The target was a DNA-binding transcriptional regulator with an XRE-family helix-turn-helix domain. Its site combined a helical face with a long loop, mixing hydrophobic side chains with charged ones.

Target sequence: MGNNENERLKLIRKALGYSQLDFAQSIGLTQGGYSDIERGKNGLSGKVKLMLINIHKININYLEKNQGEMFFIETPPDQPEVVNTTSDPNAGSDTKDRMIELLQADIKRLNAERDLYIELLQAKDKTIAALERQLKK

The binder was a nanobody, with this starting sequence: QVQLVETGGGLVQPGGSLKLSCAASGSISSFNLVGWYRQAPGKQRELVATMNKAGEAFSEDSVKGRFTISRDNAKNTVYLQMNSLKPEDTAVYYCNAARLTGRYYSYWGQGTQVTVSS

Co-folded model of the target and the binder:
Amino acid sequence: MGNNENERLKLIRKALGYSQLDFAQSIGLTQGGYSDIERGKNGLSGKVKLMLINIHKININYLEKNQGEMFFIETPPDQPEVVNTTSDPNAGSDTKDRMIELLQADIKRLNAERDLYIELLQAKDKTIAALERQLKK
Amino acid sequence: QVQLVETGGGLVQPGGSLKLSCAASGSISSFNLVGWYRQAPGKQRELVATMNKAGEAFSEDSVKGRFTISRDNAKNTVYLQMNSLKPEDTAVYYCNAARLTGRYYSYWGQGTQVTVSS
Repeated sequence: MGNNENERLKLIRKALGYSQLDFAQSIGLTQGGYSDIERGKNGLSGKVKLMLINIHKININYLEKNQGEMFFIETPPDQPEVVNTTSDPNAGSDTKDRMIELLQADIKRLNAERDLYIELLQAKDKTIAALERQLKK
Repeated sequence: QVQLVETGGGLVQPGGSLKLSCAASGSISSFNLVGWYRQAPGKQRELVATMNKAGEAFSEDSVKGRFTISRDNAKNTVYLQMNSLKPEDTAVYYCNAARLTGRYYSYWGQGTQVTVSS
């Protein structure tokens, strides 16, 4: 059911003219990790989707649902308003809602990671304090 | 700038064929993507087939094997050969051309109606 997402990612890369190596590097992945995604061995994480949006202007609705153009694309200034591109010309409310979901999930992940690091630092501080007391003895 | 005009739509029986043409007022070889989208009533516009600057073609799974995109750069024309048409292919078909360098722009035609009905 969700398998077409990985194939549409391949098309996006080919539309932009990237090799797997160059495309992987552009979004912070190894070539092997990226190749596993294109092959369907691994899914696309929310972090990868955010990087695709930010770096390559990907339309998340195309990637996930085959809706709309592959990219967020501007209407040329000389094209009449009456000849609109689609009912979703630059990112409808659905696309912005999905981007908000992805960003919120990433913020939650980063907060949890920060909280873990704070906890580890506090444990290390307690260990240091205990060792310092032993040395004063 | 660039105008796109679709022709070739019409009414056809299931199993029939149509060939759509999209004539461009300027050079299509400069675009990173050319392609065909369709929009059925009450649905979102969806990609049907596309071709990149290198000439690599893609068709969506629902039309793969039945629809073939091609182009003639000398005539600035993009084609969609549609075979084995089904009622679910009924939609307005739009030609699209996108430039993906610098700011991304795309151009749309006005669309041509394809109706597959017995």

Residues are numbered sequentially along each chain, without an antibody numbering scheme. All structures and outcomes here were computed, and none was tested by experiment.

At the start, the nanobody's CDR1 and CDR2 lay against target residues L11, K14 and A15, while CDR3 ran along the target loop from E69 to P77. Each mutant was built on the best design so far, the incumbent, and compared with it. Swaps always refer to the nanobody.

The first mutant carried Y104R in CDR3, and the modelled interface improved. The tyrosine had packed against the target's K57, F71 and I73. Arginine kept the I73 contact and a main-chain hydrogen bond with E74, and added a hydrogen bond to the backbone of H56. Its long, hydrogen-donating side chain probably suited a spot with a backbone carbonyl within reach. Nearby, the nanobody's S106 gained its own main-chain bond with E74. This mutant became the incumbent.

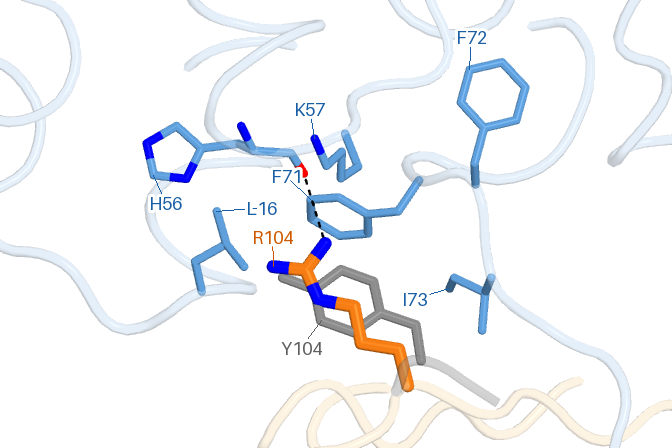
Y104R beside target residues H56, K57, F71 and I73, with the old side chain in gray, the new one in orange and the target in blue. Only one of the repeated predictions is pictured each time, with dashes for its possible hydrogen bonds; the discussion ignores those that don't recur across predictions.

S106E, also in CDR3, made the nanobody far less likely to bind, by the model. Serine had hydrogen-bonded to the target's E69 and rested against I73. With glutamate, no reliable placement of the nanobody emerged, so there were no new contacts to read. Repulsion from the acidic E69 and E74 is a plausible cause. Serine stayed.

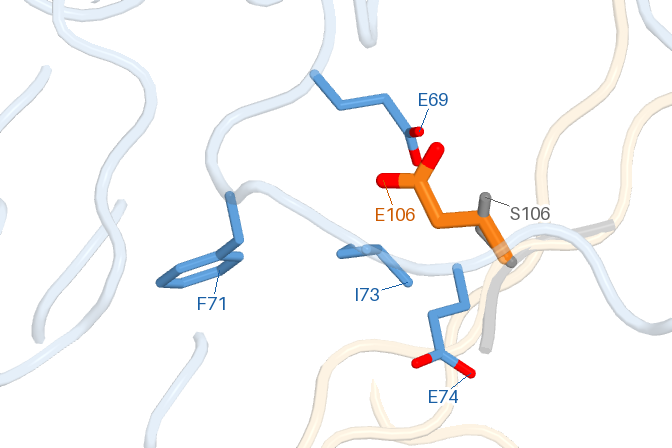
S106E, laid onto the incumbent's pose, near target residues E69, I73 and E74.

With N52L in CDR2, the modelled interface improved. Asparagine had only grazed the target's K14 in the incumbent, whereas leucine packed against L11, K14 and A15. Those residues offer a largely nonpolar helical surface, counting the hydrocarbon stem of the lysine, which probably suited leucine better than an amide. The nanobody's N32 also gained a hydrogen bond to the backbone of A15. The swap was carried forward.

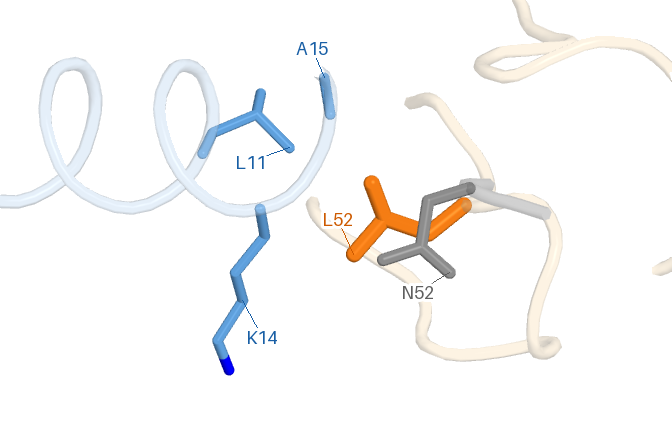
N52L next to target residues L11, K14 and A15.

The CDR3 pair Y105H and Y107S was predicted to be harmless, but no better. Y105 had lain along the target from E74 to P77, and Y107 against P76 and Q79. Histidine only brushed I73 and E74, and serine made no lasting contact. Losing so much packing at so little cost suggested that neither tyrosine was essential. The incumbent stood.

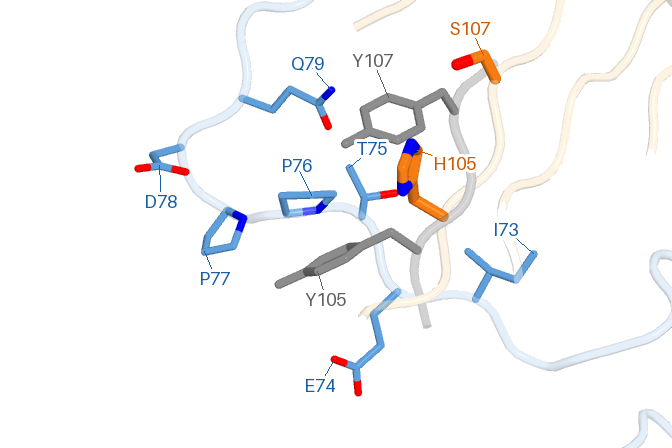
Y105H and Y107S along the target loop from I73 to Q79.

When L100M and R104F were made together in CDR3, the modelled interface deteriorated. Methionine touched the same target residues as leucine: A15, L16 and F71. Phenylalanine packed on F71 and I73, as arginine did in this incumbent, but its ring could not hydrogen-bond to the H56 backbone. That loss would fit the earlier gain from arginine, although neither swap was tested alone and other backbone hydrogen bonds shifted too. Both were dropped.

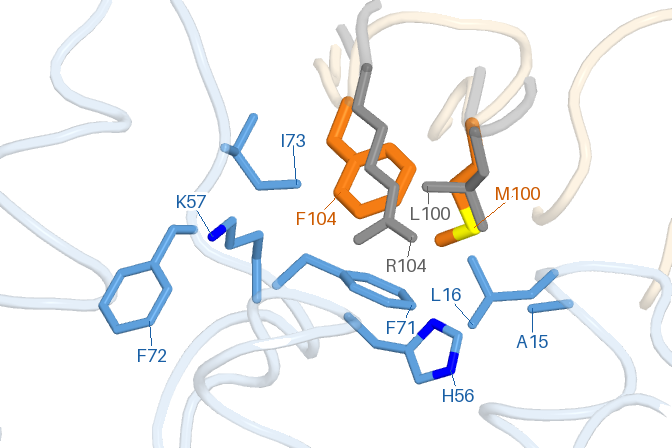
L100M and R104F among target residues A15, L16, H56, F71 and I73.

A57P in CDR2 left the prediction about where it was. Neither alanine nor proline made steady contact with the target. The neighboring E56 of the nanobody lost its packing against the target's K14, at no evident cost. Alanine was retained.

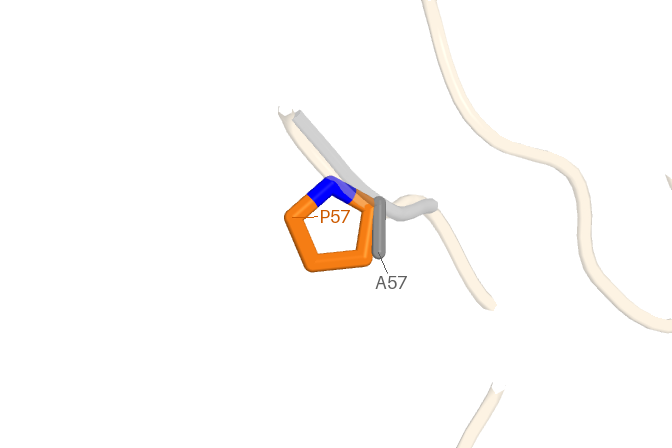
A57P, with no target residue close enough to be drawn.

Another CDR2 swap, K53R, was predicted to be harmless. It exchanged one positive side chain for another at a position where neither held on to the target, and it was not adopted.

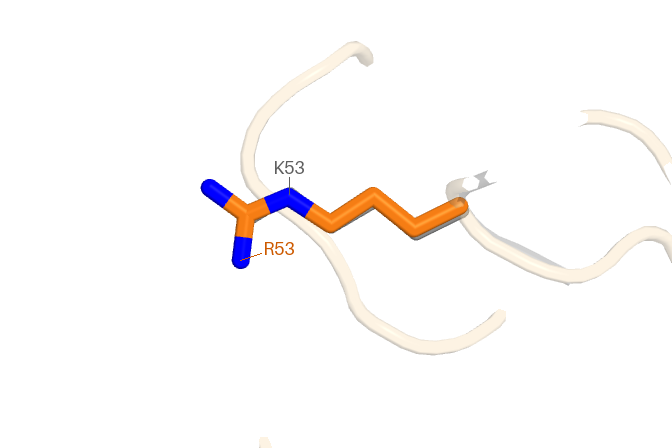
K53R, with no target residue near enough to appear.

Y105V left the nanobody about as likely to bind, by the model. Of the tyrosine's contacts along the target's E74 to P77, the smaller valine kept only P76. This single swap supported the idea that the ring contributed little, despite the surface it covered. The incumbent was unchanged.

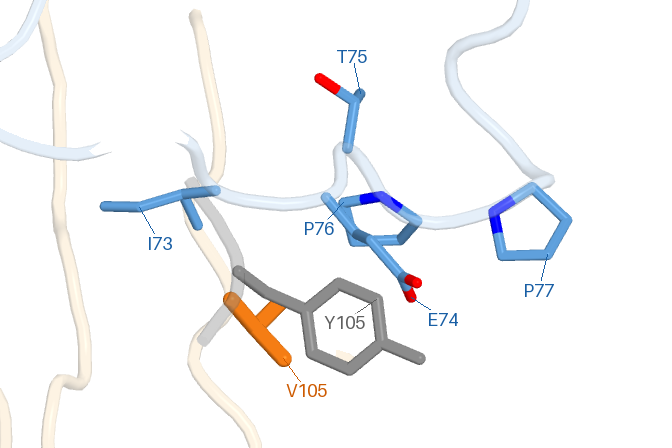
Y105V beside the target stretch from I73 to P77.

F58N in CDR2 was predicted to be harmful. Phenylalanine had packed against the target's E7 and L11, and asparagine reached only L11. The nanobody also lost the bond from its N32 to A15 and the packing of its E56 on K14. A small polar side chain probably covered this helix less well than a broad nonpolar ring, so phenylalanine stayed.

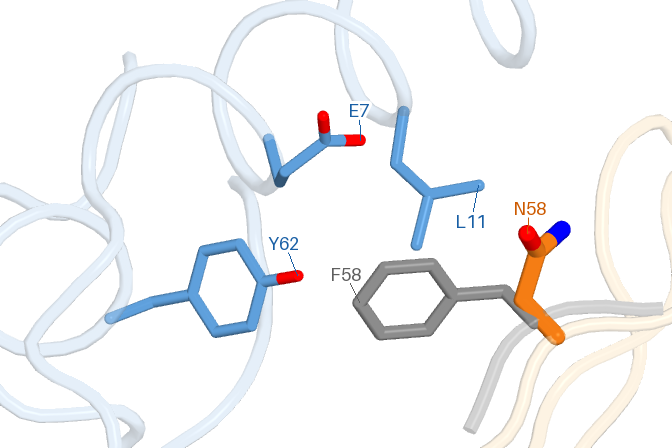
F58N near target residues E7, L11 and Y62.

Combining L100F and Y107F in CDR3 made no real difference to the modelled interface. F100 still met the target's A15 and F71 but lost L16, while F107 kept P76 and lost Q79. The rings seemed to preserve enough nonpolar packing without adding anything, and neither was kept.

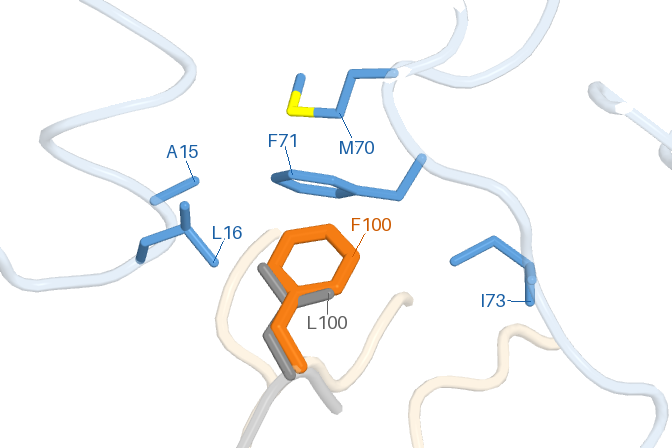
L100F among target residues A15, L16, M70, F71 and I73.

The CDR3 pair A98L and Y105Q made the nanobody more likely to bind, by the model. Alanine had scarcely reached the target's I73, while leucine packed against both F71 and I73. Glutamine gave up the tyrosine's packing and only skimmed I73 and E74. Better coverage of the hydrophobic patch by leucine is a reasonable explanation, particularly as earlier changes at 105 had been neutral, but no mutant separated the two swaps. Both entered the incumbent.

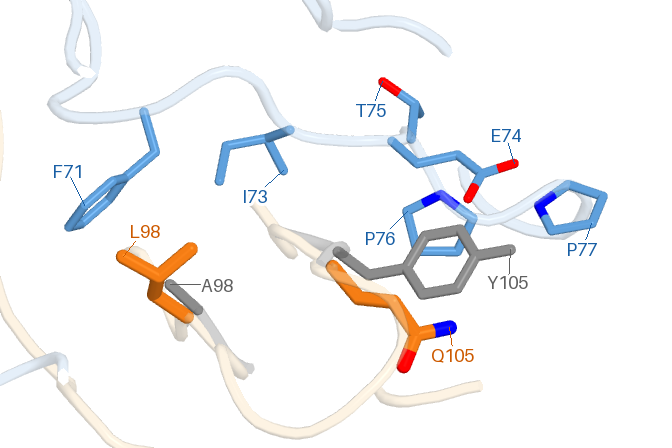
A98L and Y105Q beside target residues F71 and I73 to P77.

With L52F in CDR2, the modelled interface deteriorated. Phenylalanine touched the same target residues as leucine, L11, K14 and A15, but the nanobody's E56 lost its packing on K14 and its F58 lost E7. The larger, stiffer ring may have crowded these neighbors. Leucine, which had now beaten both a polar side chain and an aromatic one, remained.

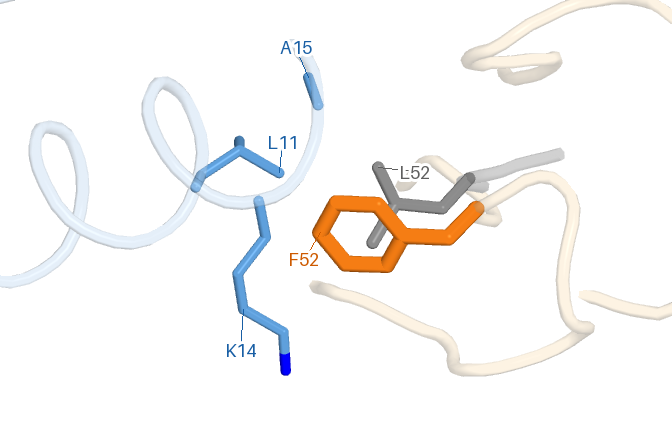
L52F against target residues L11, K14 and A15.

R103K in CDR3 was predicted to be harmless. Arginine had packed against the target's E74 and formed a salt bridge with it, whereas lysine made no persistent contact. The bridge therefore seemed dispensable, at least while the position stayed positively charged. The incumbent kept its arginine.

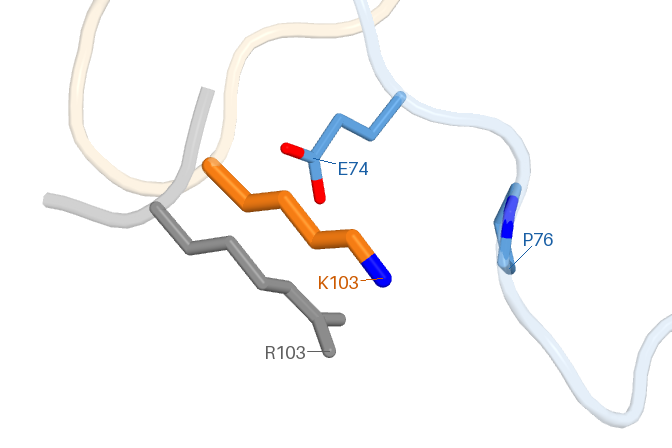
R103K near target residues E74 and P76.

Q105M with Y107D, both in CDR3, was predicted to be very harmful. Glutamine had been only lightly in touch with the target, while tyrosine had packed on P76 and Q79. Neither replacement made steady contact, and the nanobody shifted its pose. Since serine had been tolerated at 107 in an earlier pair, losing the ring seems an insufficient explanation. Aspartate may have been repelled by a loop bearing E69, E74 and D78, though a role for methionine could not be excluded. The pair was discarded.

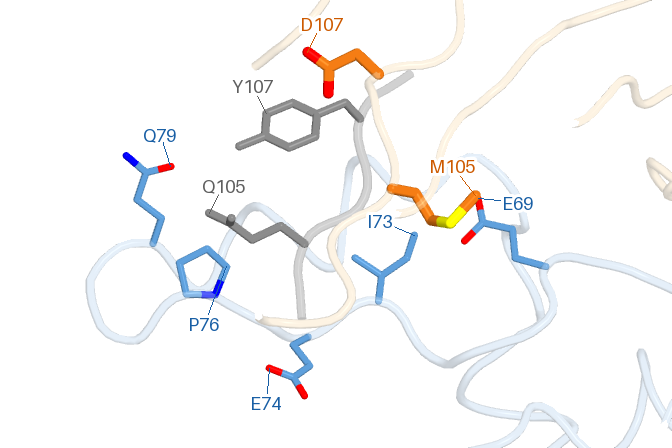
Q105M and Y107D near target residues E69, I73, E74, P76 and Q79.

After S106N, the modelled interface held steady. Like serine, asparagine hydrogen-bonded to the target's E69 and packed on I73. The position evidently had room for a somewhat larger neutral side chain, which strengthened the suspicion that charge had been the trouble with glutamate. Serine was retained.

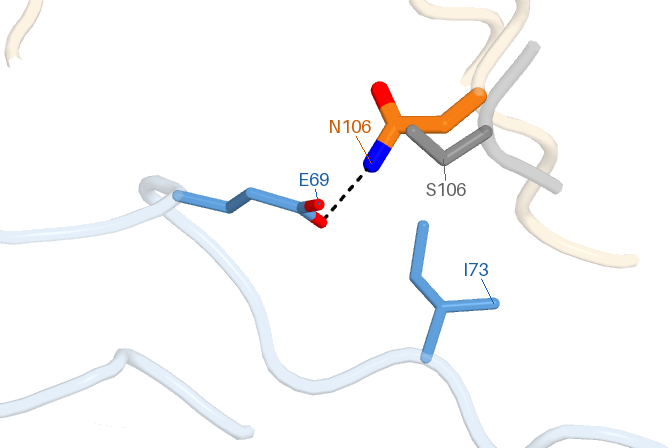
S106N beside target residues E69 and I73.

The best design overall carried N52L, A98L, Y104R and Y105Q. Its interface was confidently predicted, and it was far more likely to bind than the starting nanobody, by the model.

Final sequence: QVQLVETGGGLVQPGGSLKLSCAASGSISSFNLVGWYRQAPGKQRELVATMLKAGEAFSEDSVKGRFTISRDNAKNTVYLQMNSLKPEDTAVYYCNALRLTGRRQSYWGQGTQVTVSS

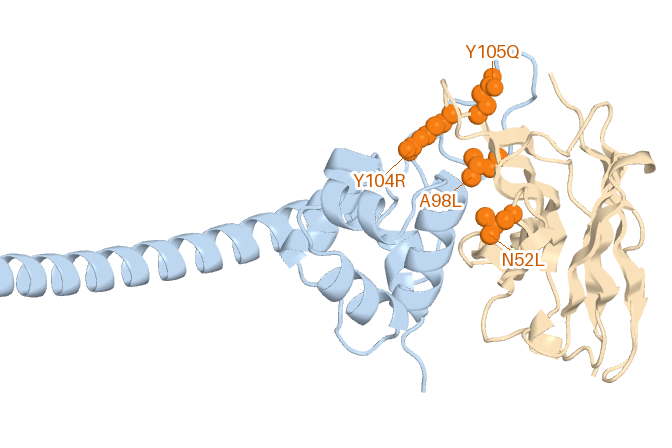
The whole final complex, with the target in pale blue, the nanobody in pale orange and the side chains that differ from the start as orange spheres.

For this target, the predictions favored nonpolar cover on two patches. On the helix bearing L11, K14 and A15, that meant leucine at nanobody position 52, in preference to asparagine or phenylalanine, and a ring at 58. Around the target's F71 and I73, it meant hydrophobic side chains at 98 and 100, with leucine at both in the best design, although L98 was only tested as part of a pair.

Beside those patches, the predictions favored hydrogen-bond donors: arginine at 104 to reach the target's H56 backbone, and a neutral serine or asparagine at 106 to meet E69. Nanobody positions 53, 57 and 103 tolerated the swaps tried, and neither 105 nor 107 appeared to need a ring. The main thing to avoid was negative charge in CDR3 facing the target's acidic loop, most clearly at 106 and probably at 107 too.